The target was a glyoxalase from Actinomycetes, with this sequence: MITAINTATAWVLDQDSAKKFFTDTLGLEVRADITMGPGMRWLTVGAPNQPDTQLTLMVPGPPSLDPESAEQLTTLIAKGVLIGCTFTVTDCHTTYKELTTRGVTFLHEPQPRPWGLSATFRDDSGSWYEILQPTR

The starting antibody Fv, numbered sequentially along its heavy (H:) and light (L:) chains, was: VH: QVQLVQSGAEVKKPGASVKVSCKAFGYIFTSSFIHWVRQAPGQGLEWVGWISALSGDTNYAQKFQGRVTMTRDTSISTAYMELSRLRSDDTAVYYCARHIWGEFRFDIWGQGTMVTVSS VL: DIQMTQSPSSVSASVGDRVTIACRASESIYKSVNWYQQRPGKAPQLLIYAASSLHSGVPSRFSGSGSGTDFTLTINSLQPEDFATYYCQQVNWVPATFGGGTKLEIK

A model of the two together, with the target as the first chain:
């Protein structure tokens, strides 16, 4: 039986830019940054308090995608239409303000939802992510 | 069940070449990289390089650049390492090891192939 | 190339002892360290990957820790089958260099 989510994929356009954004700007930590050769880089990041779960920051391409599929996905990422994951935060207003000061583009100010206080932002590749302060 | 089986021991003279084979069983060969690691008698482990079973792309340690050639035959799930212009200090056990993409560890090793270079 | 400095080069210990083996990288490699056990005349076998994750089928008396540049392998309550040579390996950048090894001998 499945016991945990170990690794999820975040599709990005450039791994150096994404590394800086997800770590320096968002505050995640690097878990692995392994280079096997030109164009073959395994880059993962994770939240400090979730040691067993991480995101892999992947550029579309082999071995995961054939050339035609990689080109199509790259085009969709660049159009800014992809949706990534939701990050839990302790204080959505404070996090929104800090990330805005750091230059992060938000779609809106924090908005209440039945499941918590939410705000949506773009990563460095143009994909949309959410910060969520869960209902208490 | 999952295993790598290597070719037998070889004795060579200086200046010759050797080609070691590594046949994969029990998994999808093209899902992996095959790394080659050598160990001289009484010495530690030394990384030689890797080959992608899928694409045939290679990466060699600088020390072996120009003397090593890694190839594979996907139809028989086999990787090869050829080392040319052999010297006595190439005497070692040569291992192949499996690395599945996204899992940066060598979880399955071949049994080793002893290559002896002597005049 | 990333250098891996492993210490001690040998250690004598008795069954039931606790042993710690250290490995230091010449630059930060995050948690990209594997540990292997090698018995005489045999291929290396994976023990620990990602600095602290136990490979399938490896006894829980083995553990790994560290991040950045300093890493350790710990064996609690040594068993007769644990007398072997141990290697760390960095896998952060090619060439995937190994430490010099630690020979664990019976006292």
């Amino acid at each position: 039986m499945i016991t945990a989510i170990n690794t999820a994929t975040a599709w990005v356009l450039d791994q150096d830019s994404a590394k800086k954004f997800f770590t320096d700007t968002l505050g995640l930590e690097v878990r692995a940054d392994i280079t096997m050769g030109p164009g073959m880089r395994w880059l993962t990041v994770g939240a400090p308090n979730q040691p067993d779960t991480q995101l892999t920051l992947m550029v579309p391409g082999p071995p995961s995608l054939d050339p035609e599929s990689a080109e199509q996905l790259t085009t969709l990422i660049a159009k800014g239409v992809l949706i990534g994951c939701t990050f839990t935060v302790t204080d959505c207003h404070t996090t929104y303000k800090e990330l805005t000061t750091r230059g992060v583009t938000f779609l809106h100010e924090p908005q209440p939802r039945p499941w918590g206080l939410s705000a949506t932002f773009r990563d460095d590749s143009g994909s949309w992510y959410e910060i969520l302060q869960p209902t208490r | 069940q999952v295993q790598l089986v290597q070719s037998g021991a070889e004795v060579k003279k200086p200046g010759a070449s050797v080609k070691v084979s590594c046949k994969a069983f029990g998994y999808i060969f093209t899902s992996s990289f095959i790394h080659w690691v050598r160990q001289a008698p009484g010495q530690g482990l030394e990384w030689v390089g890797w080959i992608s079973a899928l694409s045939g792309d290679t990466n060699y340690a600088q020390k072996f650049q120009g003397r090593v050639t890694m190839t594979r035959d996907t139809s028989i799930s086999t990787a090869y390492m050829e080392l040319s212009r052999l010297r006595s200090d190439d005497t070692a056990v040569y291992y192949c090891a499996r690395h599945i993409w996204g899992e940066f560890r060598f979880d399955i090793w071949g049994q080793g192939t002893m290559v002896t270079v002597s005049s | 190339d990333i250098q891996m400095t492993q210490s001690p080069s040998s250690v004598s210990a008795s069954v039931g002892d606790r042993v710690t083996i250290a490995c230091r990288a010449s630059e930060s490699i995050y948690k990209s360290v594997n540990w292997y056990q090698q018995r005489p005349g045999k291929a290396p076998q994976l023990l620990i990957y990602a600095a602290s994750s136990l490979h399938s089928g490896v006894p829980s008396r083995f553990s790994g820790s560290g991040s950045g540049t300093d890493f350790t392998l710990t064996i609690n309550s040594l068993q007769p089958e644990d007398f072997a040579t141990y290697y760390c390996q960095q896998v952060n950048w090619v060439p995937a260099t190994f430490g010099g090894g630690t020979k664990l001998e019976i006292k």

All structures and binding effects described here came from calculation, not experiment.

H:W50->F + H:F104->L was predicted to bind far more weakly than the start, which remained the working design. H:W50, in CDR-H2, had hydrogen-bonded to the backbone of target M36 and packed against M36 and M40 (target residues carry no prefix). H:F104, in CDR-H3, had rested on I34 and M36. Phenylalanine lacks tryptophan's hydrogen-bond donor, and leucine offers less surface than phenylalanine, but the variant had no reliable pose to show which mattered.

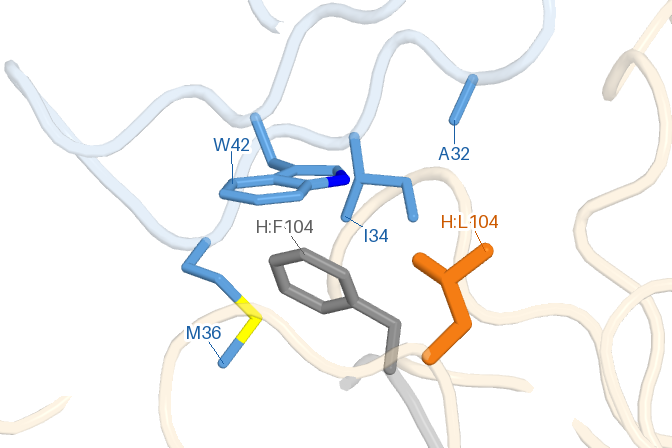
H:F104->L is overlaid on the earlier pose near I34, M36 and W42, with the old side chain gray, the new one orange and target residues blue. These views use one predicted model apiece and draw its polar contacts as dashes; a bond that most other predictions lack is treated as absent in the text.

H:H99->M was strongly favored by the calculation and became the working design. This CDR-H3 position touched M36 before and after, while nearby H:W101 gained a contact with R41. A flexible, nonpolar methionine probably fitted against the target's methionine better than the polar histidine ring had.

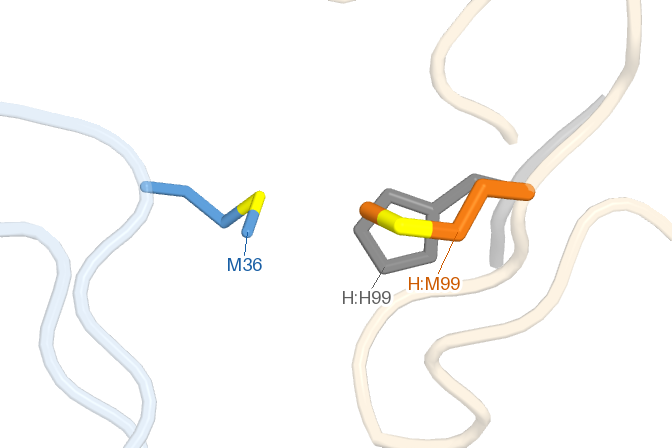
H:H99->M is shown beside target M36.

H:F104->I + L:N92->Q underperformed the working design by a wide margin in silico. H:F104 had covered I34, M36 and W42, and L:N92, in CDR-L3, had shared a backbone-to-backbone hydrogen bond with T35. Glutamine could in principle keep that bond, which made the lost ring the likelier cause, although the variant could not be placed with confidence.

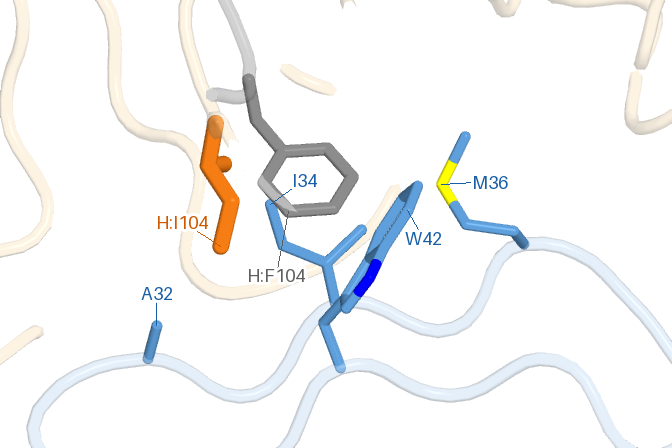
H:F104->I is shown among target A32, I34, M36 and W42.

With H:W101->I + L:V91->D, predicted binding was greatly reduced. The tryptophan had spanned M36, M40, R41 and W42, whereas isoleucine made no lasting contact. L:V91 had only grazed I34 and M36, and aspartate brushed I34 alone, putting a charge near a nonpolar side chain. H:F33 gained contact with M36, but L:S32 lost I34.

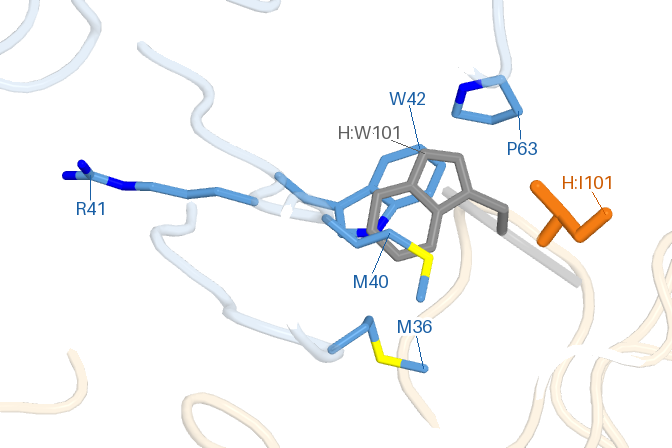
H:W101->I appears with target M36, M40, R41 and W42.

H:W101->F was expected to be a weaker binder. Although still aromatic, phenylalanine held none of the tryptophan's contacts steadily, suggesting that the site needed the reach of the larger indole ring.

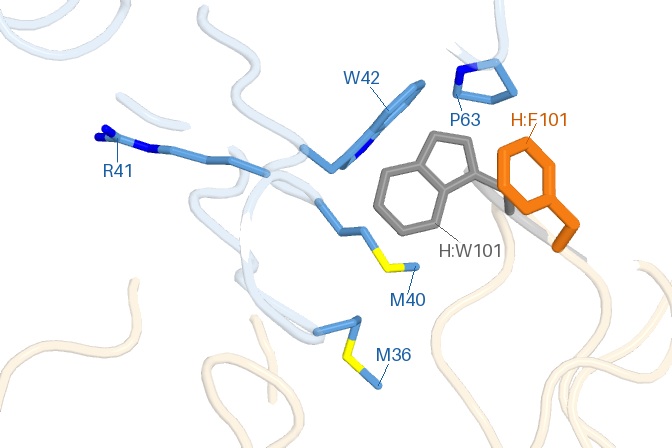
H:W101->F is drawn with target M36, M40, R41 and W42.

L:K31->E left predicted binding essentially unchanged and was not kept. Both side chains at this CDR-L1 position only skimmed target R31. Reversing a charge near an arginine looks attractive on paper, but the pair was probably too loosely engaged to matter.

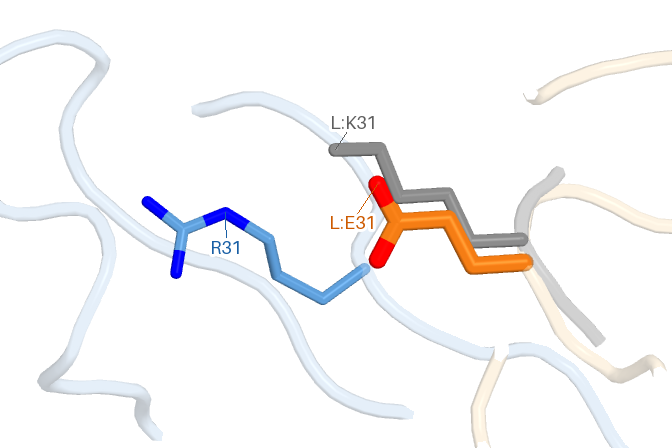
L:K31->E is shown beside target R31.

The calculation strongly disfavored H:W50->Y. Tyrosine preserved both the hydrogen bond and the packing with M36, but lost M40. Elsewhere, H:W101 lost M36 and R41, and L:V94 lost its backbone hydrogen bond with T35. A donor alone was apparently not enough, and the broad indole may also have helped seat the neighboring loops.

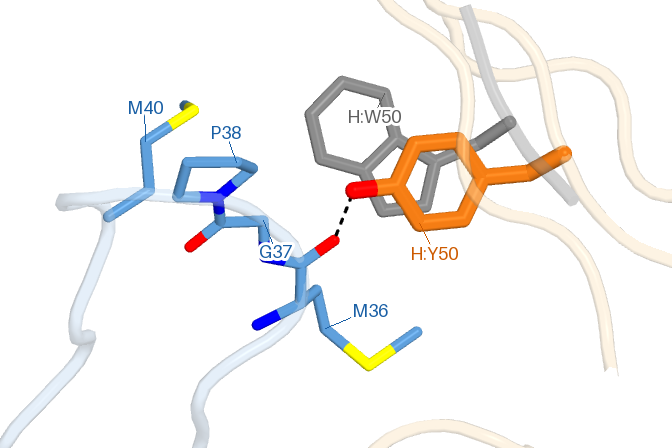
H:W50->Y is shown with target M36, G37, P38 and M40.

H:W101->I + L:V91->N was predicted to bind much more weakly. Isoleucine again failed to engage the target, asparagine only brushed I34, and L:S32 lost I34, although L:N92 gained a hydrogen bond to the D33 backbone. Since a neutral residue at L:91 did not rescue the design, the earlier aspartate's charge was unlikely to have been the whole problem.

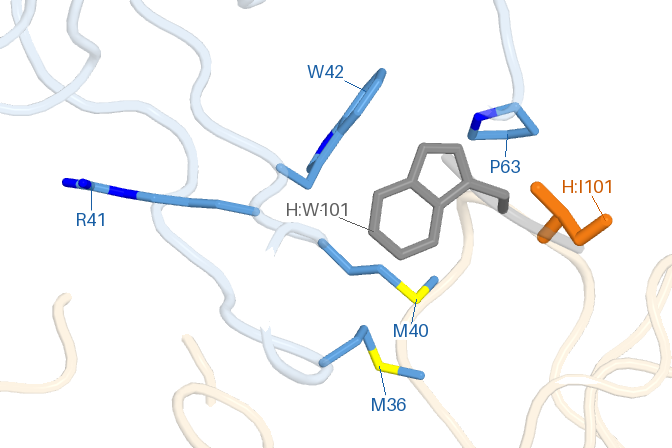
H:W101->I is drawn near target M36, M40, W42 and P63.

L:V91->F + L:W93->Y performed about as well as the working design in silico and was not adopted. Phenylalanine packed against M36, tyrosine took over the contact with T35, and L:N92 gained a hydrogen bond to the D33 backbone. The contacts did not explain why these additions brought no net benefit.

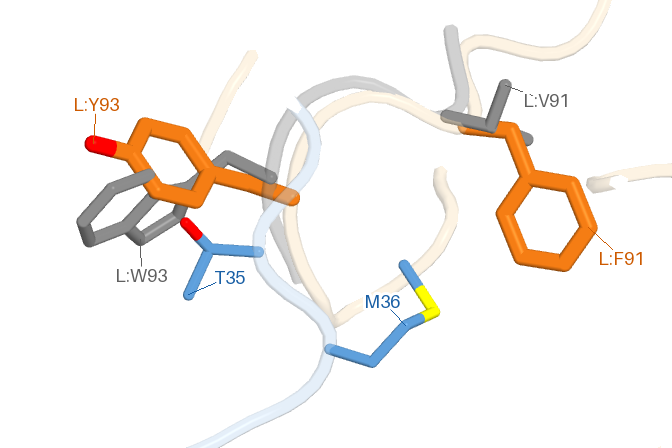
L:V91->F + L:W93->Y is shown with target T35 and M36.

H:W101->L sharply reduced predicted binding. Leucine kept no stable hold on M36, M40, R41 or W42. This single mutation cost more than phenylalanine had, which suggested that a large, flat surface mattered here beyond hydrophobicity alone.

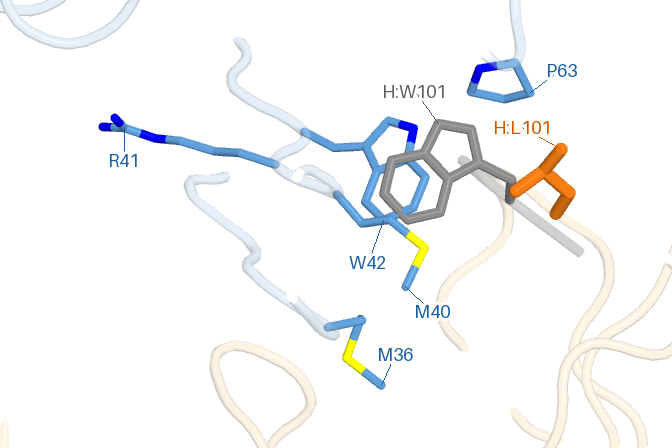
H:W101->L appears with target M36, M40, R41 and W42.

H:F104->P + L:W93->R was disfavored by the calculation. Proline still touched I34 and W42 but no longer M36, and arginine maintained the packing on T35. H:W101 also lost M36 and R41, perhaps because proline constrained the CDR-H3 backbone, though the two mutations were not separated.

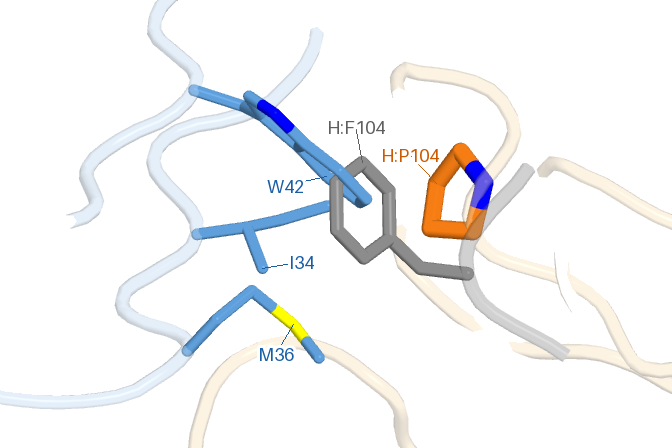
H:F104->P is shown with target I34, M36 and W42.

H:F104->H + L:S32->P was expected to be a far weaker binder. The original residues had both touched I34, with H:F104 also reaching M36 and W42. No trustworthy pose emerged, so a polar ring on this nonpolar patch and a proline distorting CDR-L1 remained only possible explanations.

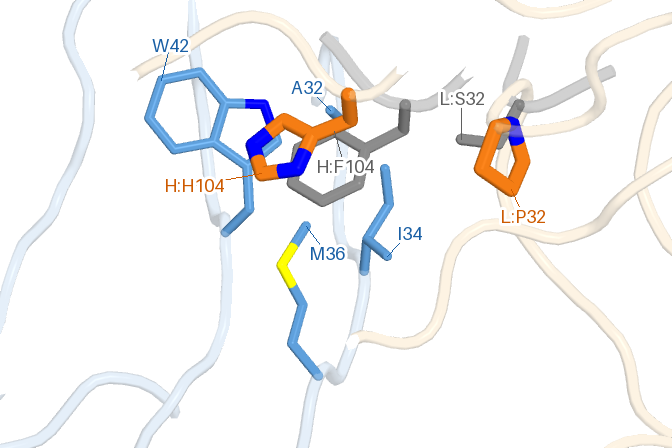
H:F104->H + L:S32->P is drawn with target A32, I34, M36 and W42.

Predicted binding fell steeply with H:W50->R + L:S32->V. Arginine put a charge where tryptophan had lain against M36 and M40, and valine added bulk where serine had met I34. Either could have disturbed the fit, but the modelled complex was too uncertain to tell.

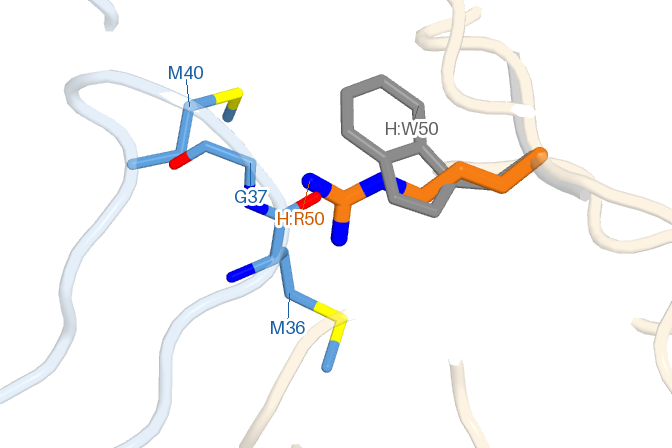
H:W50->R is overlaid on the earlier pose beside target M36, G37 and M40.

L:W93->K + L:V94->I outperformed the working design in silico and was carried forward alongside H:H99->M. Lysine still packed on T35, and isoleucine kept both the backbone hydrogen bond with T35 and the contact with M36. The unchanged contacts did not explain the gain. The larger isoleucine may have fitted M36 more snugly, but neither mutation was tested alone.

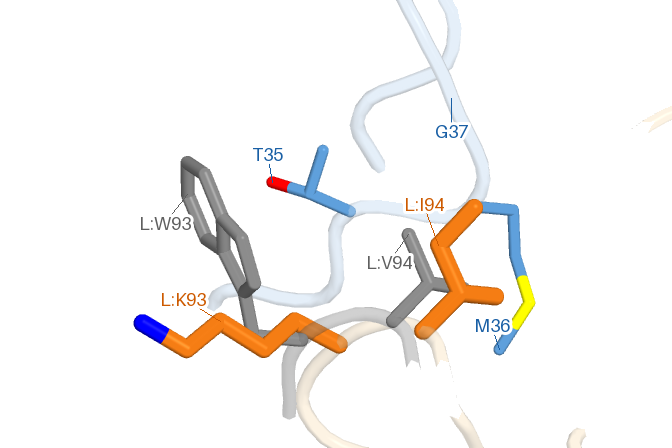
L:W93->K + L:V94->I is shown with target T35, M36 and G37.

H:S52->W + L:A96->F was predicted to bind more tightly, and both mutations joined the working design. Neither small residue had made steady contact, whereas tryptophan reached P63 and phenylalanine lay against I34 and M36. H:F33 also picked up M36 and P63, and H:H35 met M36. The rings plausibly filled unused space, though their separate contributions were unknown.

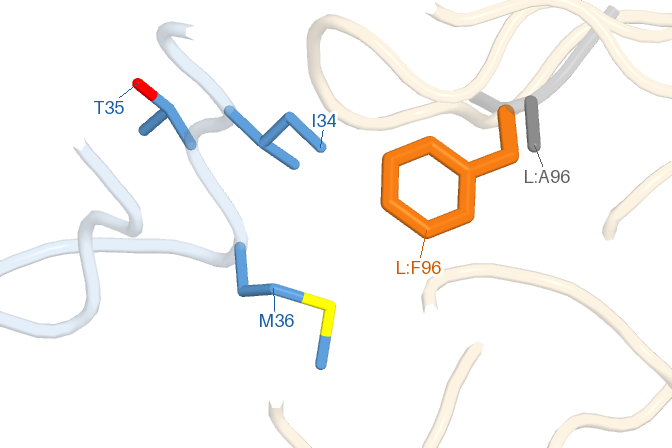
L:A96->F is shown with target I34, T35 and M36.

H:W101->L + L:S32->L greatly underperformed this new working design in silico. H:W101 had by then reached P63 as well as M36, M40, R41 and W42, and leucine gave them all up. H:F33 lost P63, and H:H35 lost M36. The light-chain leucine kept I34 and added A32, and L:K93 gained packing on T35, but these evidently did not compensate.

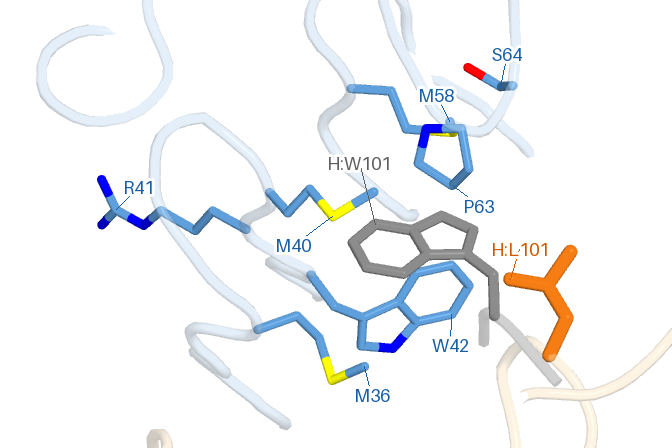
H:W101->L is drawn among target M36, M40, R41, W42 and P63.

H:W52->S + L:Y30->Q reduced predicted binding and was set aside. Restoring serine removed that position's contact with P63, and glutamine kept V30 but lost the tyrosine's packing on D33. L:N92 gained a hydrogen bond to the D33 backbone, which apparently did not offset the loss of one or both rings.

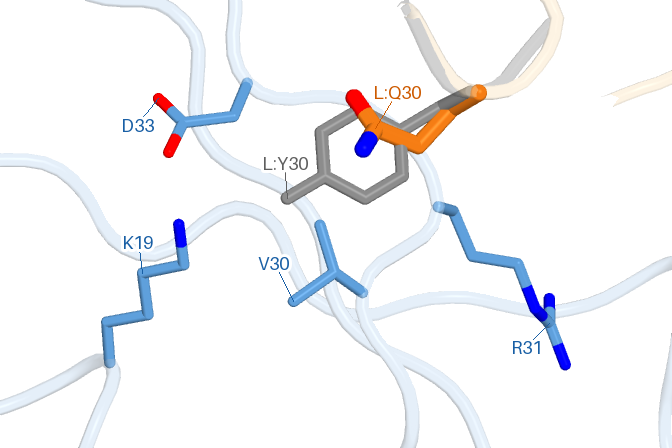
L:Y30->Q is shown with target K19, V30, R31 and D33.

The best design overall carried H:S52->W + H:H99->M + L:W93->K + L:V94->I + L:A96->F. It had a confidently modelled interface and was predicted to bind far more tightly than the start. Its sequence was: VH: QVQLVQSGAEVKKPGASVKVSCKAFGYIFTSSFIHWVRQAPGQGLEWVGWIWALSGDTNYAQKFQGRVTMTRDTSISTAYMELSRLRSDDTAVYYCARMIWGEFRFDIWGQGTMVTVSS VL: DIQMTQSPSSVSASVGDRVTIACRASESIYKSVNWYQQRPGKAPQLLIYAASSLHSGVPSRFSGSGSGTDFTLTINSLQPEDFATYYCQQVNKIPFTFGGGTKLEIK

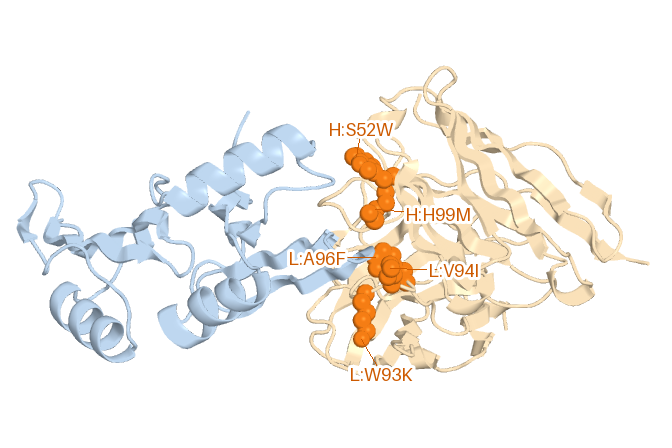
The final complex is shown with the target pale blue, the binder pale orange and side chains that differ from the start as orange spheres.

The predictions favored a binder that enclosed target M36 in nonpolar side chains and also covered I34, M40, W42 and P63. Tryptophans at H:50 and H:101 were central, the first combining packing with a backbone hydrogen bond and the second supplying a broad surface. Methionine at H:99 gave the only gain traceable to a single mutation. Phenylalanine was the safest choice at H:104, although it was only ever replaced alongside another residue.

Around that core, the calculation favored tryptophan at H:52 with phenylalanine at L:96, and lysine at L:93 with isoleucine at L:94, while the backbones of L:92 and L:94 held T35. L:31 tolerated a charge reversal, and L:93 kept its contact with varied side chains. The changes to avoid were smaller replacements for H:W50 or H:W101, even aromatic ones, and, less certainly, polar or charged groups facing I34 and M36.